# Substitutions in a minibinder against an Acinetobacter ricin-type beta-trefoil lectin domain protein

Target, a ricin-type beta-trefoil lectin domain protein from Acinetobacter: MPTPMPYPAQTLQQKVKIKTYDGRCVDFSRSNQRSIQTSHCHDGTNQHFIFHPDQSITVQGKCLDVAGKQKHDGAEVIAYTCNGQSNQKWYLDGQRIRSADTGKCLDIYNGKMKMYSCNQNRGQKFSFIAL

Starting binder: SRAALRRQIRQTRQIIREIKADIKEMKRKIRQYKRQLREAKRALKKAGGAAGRAIQRLIRYLQRFYNGNKAALRRFRREYRVNKRRLRRLLRRL

The two are predicted to dock like this:
């Protein structure tokens, strides 16, 4: 098995924008304080994600979270209160962002962030802009 | 529960502060980009070759963020109003 690089972003910078294959940015919706989506890249702090040594990823103090600790393909990824549980732990595997809980990949589906079995879909490939 | 309610109140107050700060900063950035675009366009008239191409890249960057920030500002004003209403609702339940 390849050895994932547990915290490559933490050694290089504190805060990033996460770019998707279509040139948009991963974006926290403050209208519902929950949704993780894609939007035009801009200077707003709701697009500023921090990769932490404890394997969490935060935006405005909330953690990326696989809703309900669900394990299946299509499970929703949200912003939620940080609680230290495995469904809030992530690692980088090349351009993929993977759940420490299930090994599944973050995937852009209809502009929303979901969990899916890792594959070659461009929706699972992310790049980072240092802030 | 009351602990969960208090947590939601704290989170909503924090988000309101962050939106307010973002709106203020984005207004400043929009003015900055607009000024920089005017200056870059004037400089482009005097430049050619590699210098001209570099200025064109700067103009594309400034335009992209100017447009992105203007669209985001409209959204953030809406998010501010929504969260102010949410906070009032949560406080009544406390």
């Amino acid at each position: 098995m390849p050895t994932p690089m547990p915290y490559p972003a933490q050694t290089l910078q504190q805060k990033v924008k996460i770019k998707t294959y279509d040139g948009r940015c991963v974006d926290f919706s403050r209208s519902n304080q929950r949704s993780i989506q894609t939007s035009h890249c801009h200077d707003g702090t709701n697009q500023h994600f921090i990769f932490h040594p404890d394997q969490s990823i935060t935006v405005q103090g909330k953690c990326l979270d696989v809703a309900g600790k669900q394990k299946h393909d299509g499970a929703e990824v949200i912003a939620y209160t940080c609680n230290g549980q495995s469904n809030q732990k992530w690692y980088l595997d090349g351009q993929r962002i993977r759940s420490a809980d299930t090994g599944k990949c973050l995937d852009i589906y209809n502009g929303k962030m979901k969990m899916y079995s890792c594959n070659q879909n461009r929706g699972q490939k992310f790049s980072f802009i240092a802030l | 529960s009351r602990a969960a309610l208090r947590r939601q109140i704290r989170q909503t107050r924090q988000i309101i502060r962050e939106i307010k700060a973002d709106i203020k900063e984005m207004k400043r950035k929009i003015r900055q980009y607009k000024r920089q675009l005017r200056e870059a366009k004037r400089a482009l008239k005097k430049a050619g070759g590699a210098a001209g191409r570099a200025i064109q890249r700067l103009i594309r960057y400034l335009q992209r963020f100017y447009n992105g920030n203007k669209a985001a500002l409209r959204r953030f004003r809406r998010e501010y109003r929504v969260n102010k209403r949410r906070l009032r609702r949560l406080l009544r339940r406390l």

All structures and outcomes described here are computational predictions of the binding interface, not measurements.

## M26N and N83H

In the starting binder, M26 on helix 1 rests against target H42, while N83 on helix 2 hydrogen-bonds to target Q33 and the backbone of target R30. Together, M26N and N83H are expected to hurt greatly, so the starting design remains the running best.

H83 keeps the backbone bond but loses target Q33, as does binder T12, and N26 only grazes target D43 and G44. Lost packing and lost hydrogen bonding may both contribute.

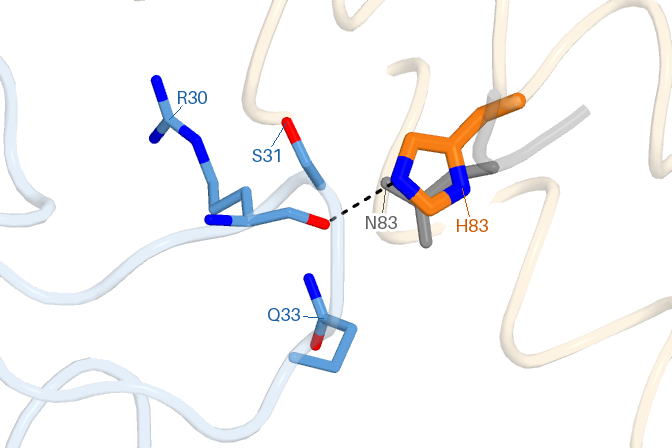
N83H beside target R30, S31 and Q33, with the old side chain in gray, the new one in orange and target residues in blue. The close-ups each come from a single predicted structure, whose polar contacts are dashed; the text goes by what most predictions agree on, which may be fewer bonds.

## D22N and Y33F

Binder D22 forms a salt bridge with target R30, lies against G44 and hydrogen-bonds to T45. Binder Y33 hydrogen-bonds to target D43. The variant carrying D22N and Y33F is expected to hurt binding severely and is dropped.

It has no reliably predicted position on the target. Both substitutions roughly preserve shape, which suggests that the missing charge, the missing hydroxyl or both are responsible.

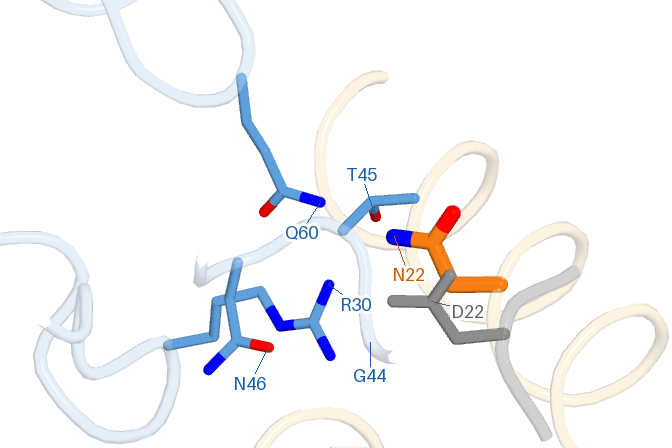
D22N, overlaid on the earlier design's pose, near target R30, G44 and T45.

## D22Y and E79Y

D22Y and E79Y replace the binder's acidic partners for target R30. E79 also hydrogen-bonds to that arginine's backbone and touches target S31. The pair is expected to hurt badly and is not kept.

No dependable binding arrangement emerges. Tyrosine is bulky and neutral, so it probably crowds the arginine without balancing its charge.

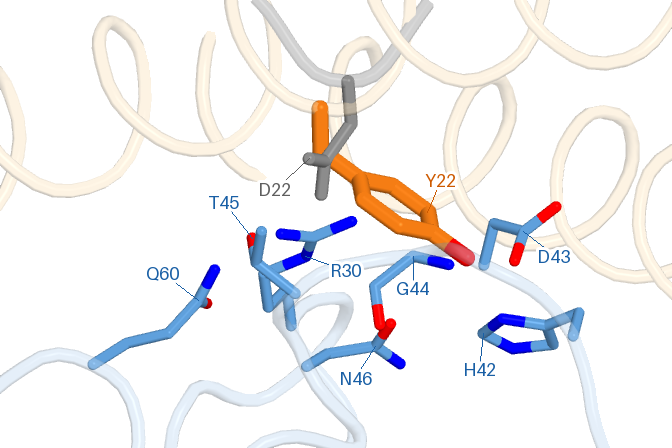
D22Y, superimposed on the earlier pose, among target R30, H42, G44 and T45.

## Q11R and K29R

Binder Q11 hydrogen-bonds to target T81, and binder K29 just reaches target D43. Changing both to arginine is expected to make little difference, and the running best stands.

R29 settles against target D43, whereas R11 gives up its hydrogen bond and sits near the positive charge of target K62. A small gain may offset a small penalty, or neither change may matter much.

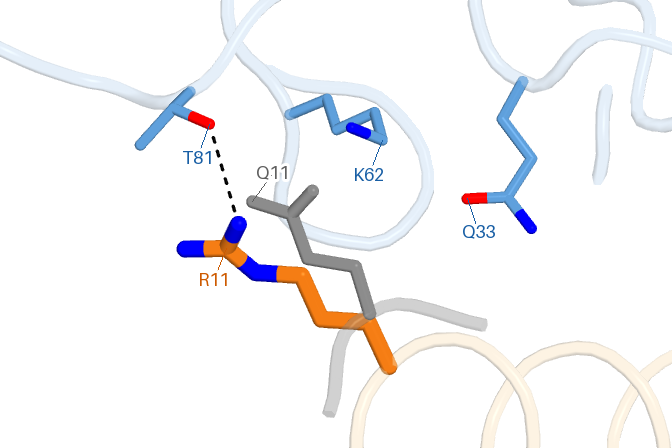
Q11R with target Q33, K62 and T81.

## E18I and F76D

Binder E18 lies against target Q60, while binder F76 nestles among target R30, H42, G44 and N46. E18I with F76D is expected to hurt greatly, and the variant is discarded.

The prediction gives no trustworthy placement. Exchanging a well-surrounded aromatic ring for a small charged group is a likely cause, since burying a carboxylate is costly, but this variant does not separate the substitutions.

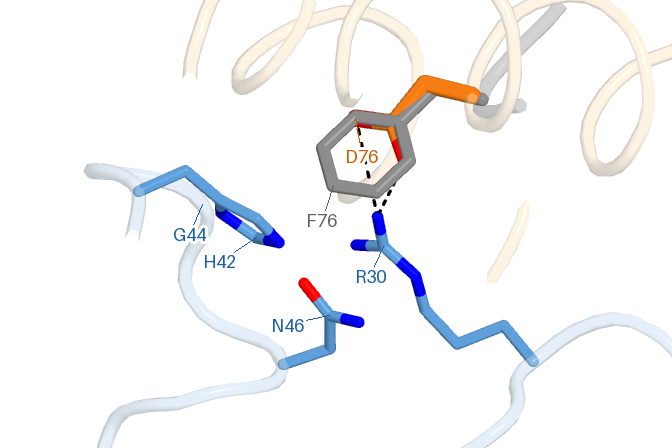
F76D among target R30, H42, G44 and N46.

## D22N and R86L

D22N removes the charge that pairs with target R30. R86L replaces a binder arginine that hydrogen-bonds to the backbone of target S31 and leans on target Q33. This combination is expected to hurt severely, leaving the running best unchanged.

How the variant would dock is uncertain. Every variant that neutralizes D22 has fared poorly, which points toward its salt bridge, although each also carries another substitution.

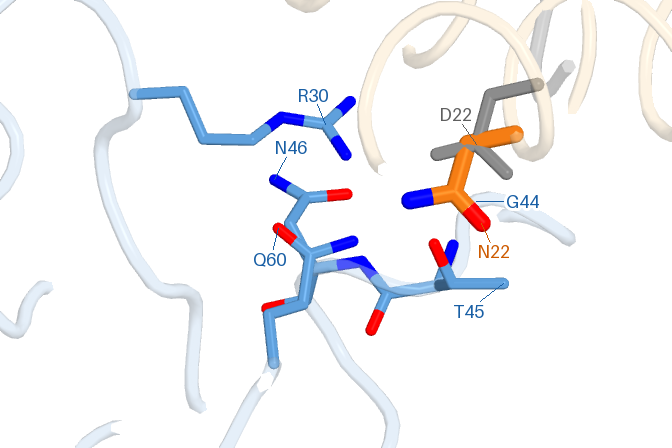
D22N, placed on the earlier pose, beside target R30, T45 and Q60.

## K29S and G68L

Binder K29 brushes target D43, and binder G68 makes only slight contact with target C41 and H42. K29S and G68L are expected to hurt a great deal and are set aside.

No clear complex is predicted. Leucine may not fit where glycine lets helix 2 approach the target, and serine removes a positive charge near target D43.

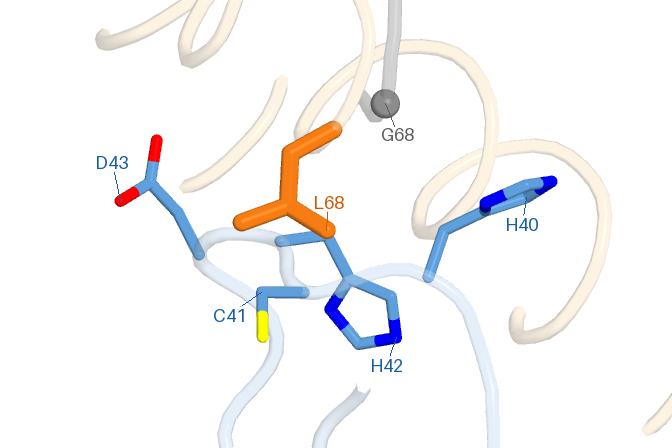
G68L, overlaid on the earlier pose, facing target H40, C41, H42 and D43.

## E18I and Y61W

E18I alters the binder residue lying against target Q60, and Y61W alters one with no consistent target contact. The pair is expected to help, and this variant becomes the running best.

I18 still lies against Q60, and W61 has no persistent partner in this structure, so the contacts do not explain the gain. Neither substitution can take sole credit. The result does show that I18 can be accommodated, strengthening the suspicion that F76D caused the earlier loss.

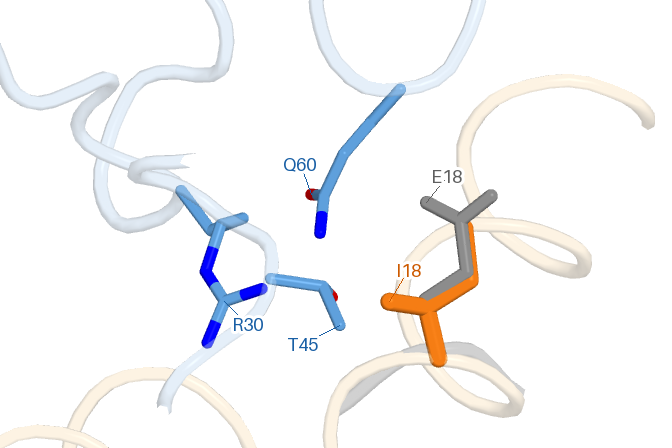
E18I near target R30, T45 and Q60.

## I18Q and Y33H

In the new running best, I18 contacts target Q60 and Y33 hydrogen-bonds to target D43. I18Q and Y33H are expected to leave binding about the same and are not adopted.

Q18 keeps the contact and adds a hydrogen bond to target T45. Binder H33 and N69 both lose touch with target D43, but binder K29 forms a salt bridge to it. The new polar interactions plausibly compensate for those lost.

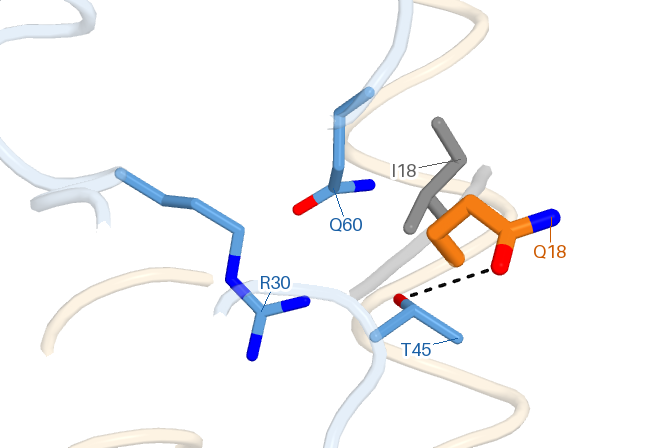
I18Q alongside target R30, T45 and Q60.

## N69Y and R86H

Binder N69 hydrogen-bonds to the side chain and backbone of target D43, and binder R86 to the backbone of target S31. N69Y with R86H is expected to hurt, so neither is carried forward.

Y69 lies against target H42 and D43 and still bonds to the aspartate, but not to its backbone. H86 only skims target Q33. Binder Y33 also loses target D43, and binder F76 loses target R30. The larger ring may displace its neighbors, while histidine seems too short to stand in for arginine.

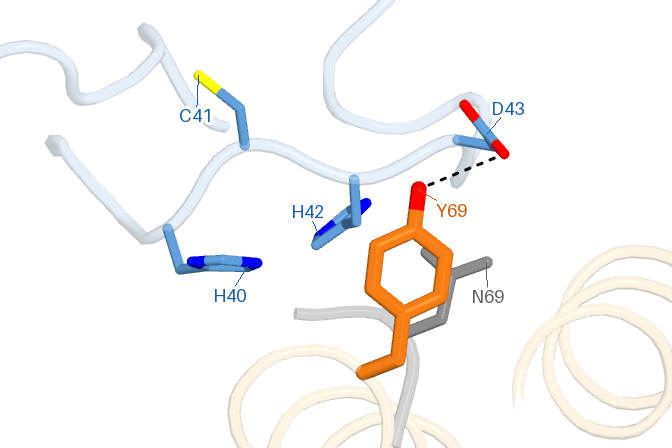
N69Y next to target H40, C41, H42 and D43.

## E25K and M26L

Binder E25 has no regular target contact, and in the running best M26 only grazes target H42, D43 and G44. E25K and M26L are expected to help, and both join E18I and Y61W in the running best.

K25 hydrogen-bonds to the backbone of target D43, and both new side chains press against that residue. Swapping a negative charge for a positive one should suit the nearby aspartate, and leucine may fit more snugly than methionine. Their separate contributions are unknown.

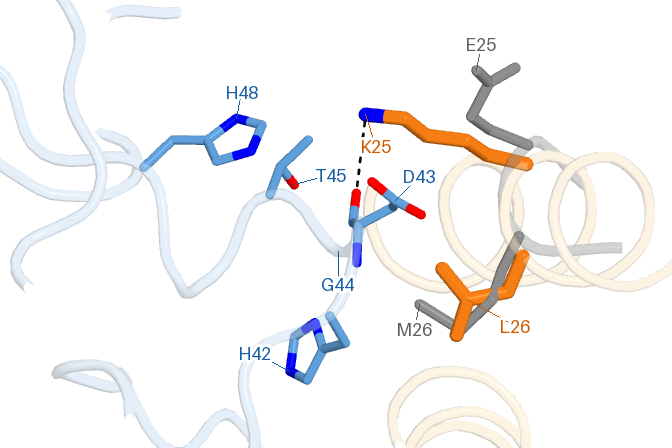
M26L and E25K near target H42, D43, G44 and T45.

## I18D and E79S

Binder I18 touches target Q60, while binder E79 engages target R30 through a salt bridge and a backbone hydrogen bond. Introducing I18D and E79S is expected to hurt greatly, and the variant is rejected.

The binder cannot be placed with confidence. Serine lacks both the reach and the charge of glutamate, so it probably leaves R30 less well paired. Aspartate at position 18 may add to the damage, being poorly suited to helices.

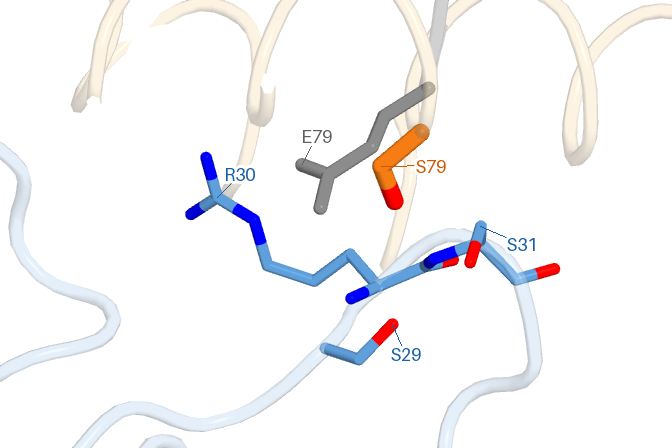
E79S, superimposed on the earlier pose, with target S29, R30 and S31.

## R6E and F65E

Binder R6 makes no lasting contact with the target, whereas binder F65 covers target C41 and H42. Turning both into glutamate is expected to have little net effect, and the running best is retained.

E6 also lacks a partner, and E65 trades the ring's packing for a position near the like charge of target D43. These contacts do not explain the neutral result, though position 65 may simply be forgiving.

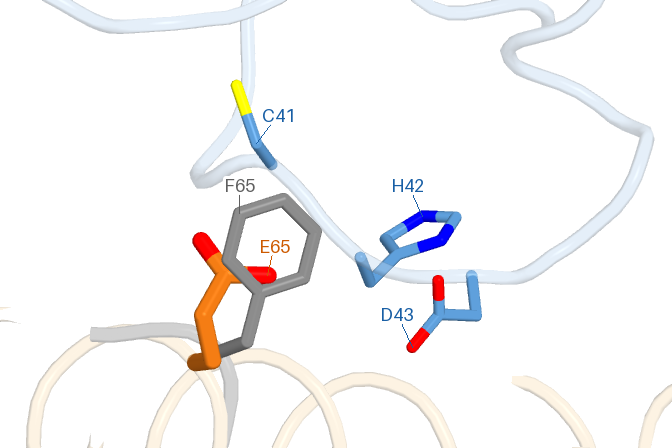
F65E beside target C41, H42 and D43.

## Y33I and R86H

Binder Y33 and R86 hydrogen-bond to target D43 and the target S31 backbone, respectively. Y33I and R86H are expected to hurt severely and are not kept.

I33 does not hold a target contact, and H86 scarcely reaches target Q33. Binder F65 and N69 lose packing as well. Because losing the Y33 bond was tolerated in the Y33H variant, the cost here may reflect the loss of R86 or the lack of compensating interactions.

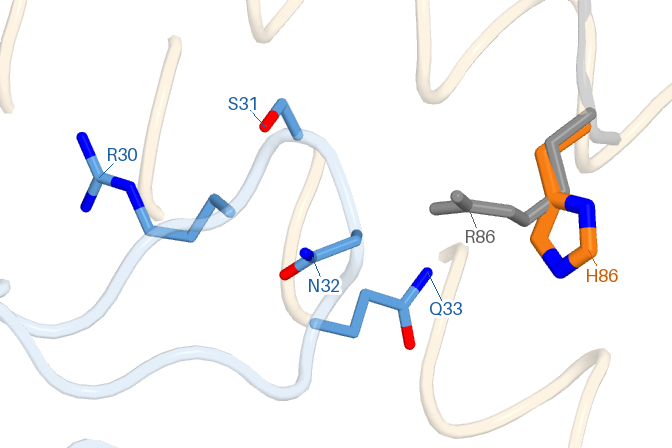
R86H near target R30, S31, N32 and Q33.

## Q11L and K29I

In the running best, Q11 lightly touches target Q33, K62 and T81, and K29 rests on target D43. Q11L with K29I is expected to hurt badly, so the variant is dropped.

L11 makes no stable contact. I29 still meets target D43, but binder Y33 loses its bond there, and binder F65 leaves target C41 and H42. The aspartate may prefer a positive neighbor, consistent with the tolerated K29R variant and the poor K29S variant.

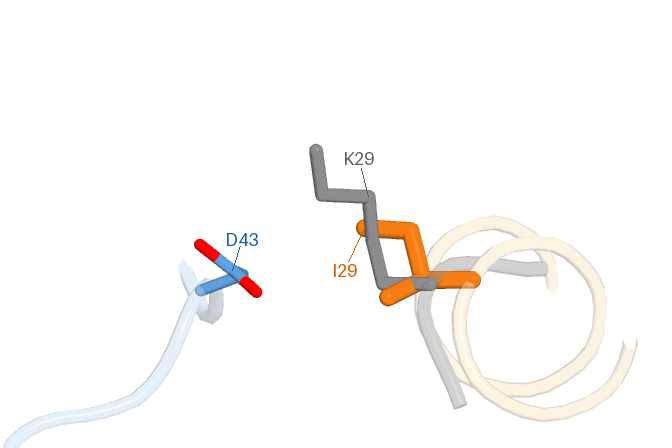
K29I with target D43.

## I15D and W61V

Binder I15 lies against target R30 and Q33, and in the current running best W61 contacts target M1 and P2. I15D and W61V are expected to hurt greatly, and neither is retained.

No reliable docking is predicted. Aspartate removes nonpolar surface beside R30, and valine is probably too small to reach the target's N-terminus. Either loss could account for the result.

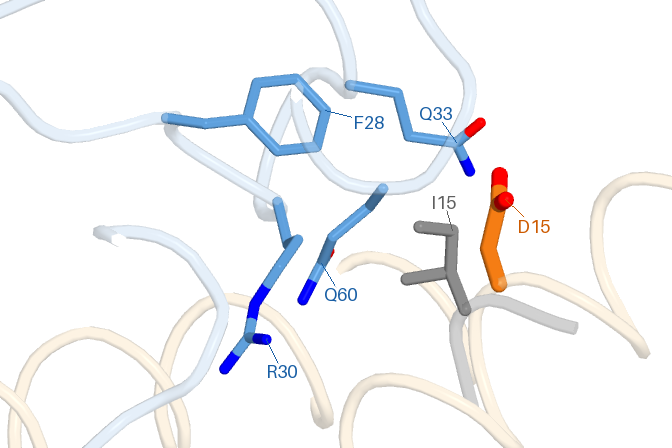
I15D, placed on the earlier pose, near target F28, R30 and Q33.

## A72Y and R75Y

Binder A72 sits against target H42. Binder R75 forms a salt bridge with target D27 and a hydrogen bond to the backbone of target F28. Tyrosine at both positions is expected to hurt severely, and the running best stands.

The variant's position on the target is unresolved. A large ring probably cannot fit in alanine's space, and a neutral residue at 75 cannot maintain the salt bridge.

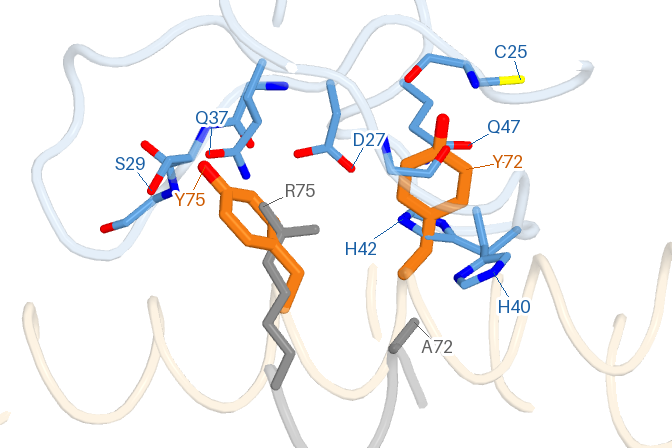
R75Y and A72Y, overlaid on the earlier pose, near target D27, F28, H40 and H42.

## I18Q and F76Y

Binder I18 contacts target Q60, and binder F76 fills the space between target R30, H42, G44 and N46. I18Q together with F76Y is expected to hurt a great deal and is not adopted.

Y76 stays against target R30 and gains a hydrogen bond to N46, but loses H42 and G44. Binder R75 loses its bond to target F28, and Q18 only brushes target R30 and Q60. Since I18Q was tolerated in another variant, the added hydroxyl is the likelier cause, perhaps by shifting the ring out of a close fit.

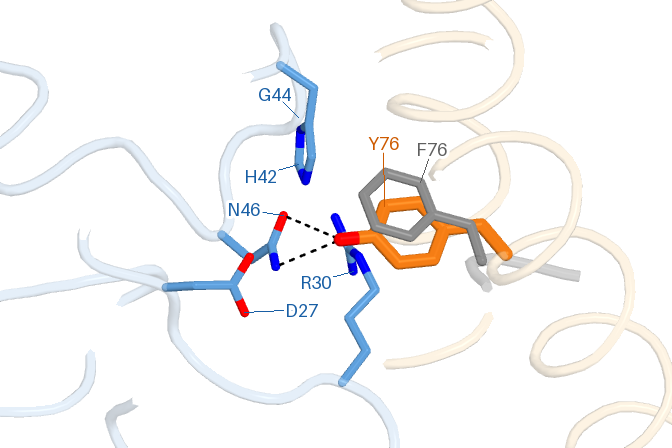
F76Y among target R30, H42, G44 and N46.

## The design with E18I, E25K, M26L and Y61W

The best design overall carries these four substitutions. Relative to the start they are expected to help greatly, and the interface is predicted with confidence.

Final binder: SRAALRRQIRQTRQIIRIIKADIKKLKRKIRQYKRQLREAKRALKKAGGAAGRAIQRLIRWLQRFYNGNKAALRRFRREYRVNKRRLRRLLRRL

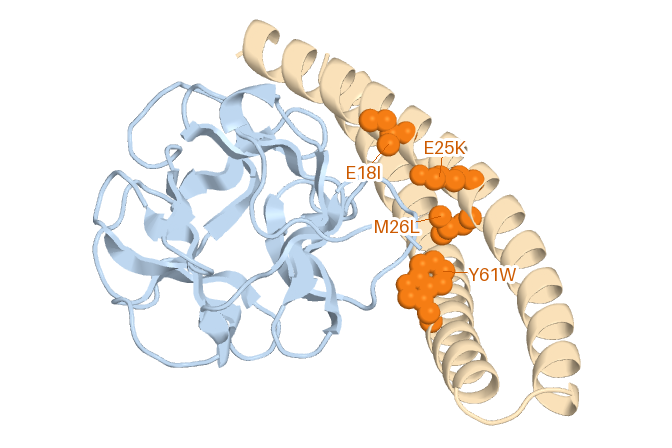
The final complex, with the target in pale blue, the binder in pale orange and side chains that differ from the start as orange spheres.

## What this target wants from a binder

Because substitutions come in pairs, preferences at single positions are inferences. The predictions favor enclosing target R30 with acidic side chains at binder positions 22 and 79 and nonpolar ones at 15, 19 and 76, with phenylalanine preferred at 76. Nearby, binder R75 pairs with target D27, while binder N83 and R86 hydrogen-bond to the target backbone at R30 and S31.

Around target H42 and D43, the favored binder has positive residues at 25 and 29, leucine at 26, hydrogen-bonding side chains at 33 and 69, and small residues at 68 and 72. Binder I18 and W61 are favored as a pair, and positions 6 and 65 appear more tolerant.

The predictions argue against neutralizing the acids around target R30, putting charged or polar groups at binder positions 15 or 76, and enlarging 68 or 72. They also disfavor giving up the long, basic side chains at binder positions 29, 75 and 86.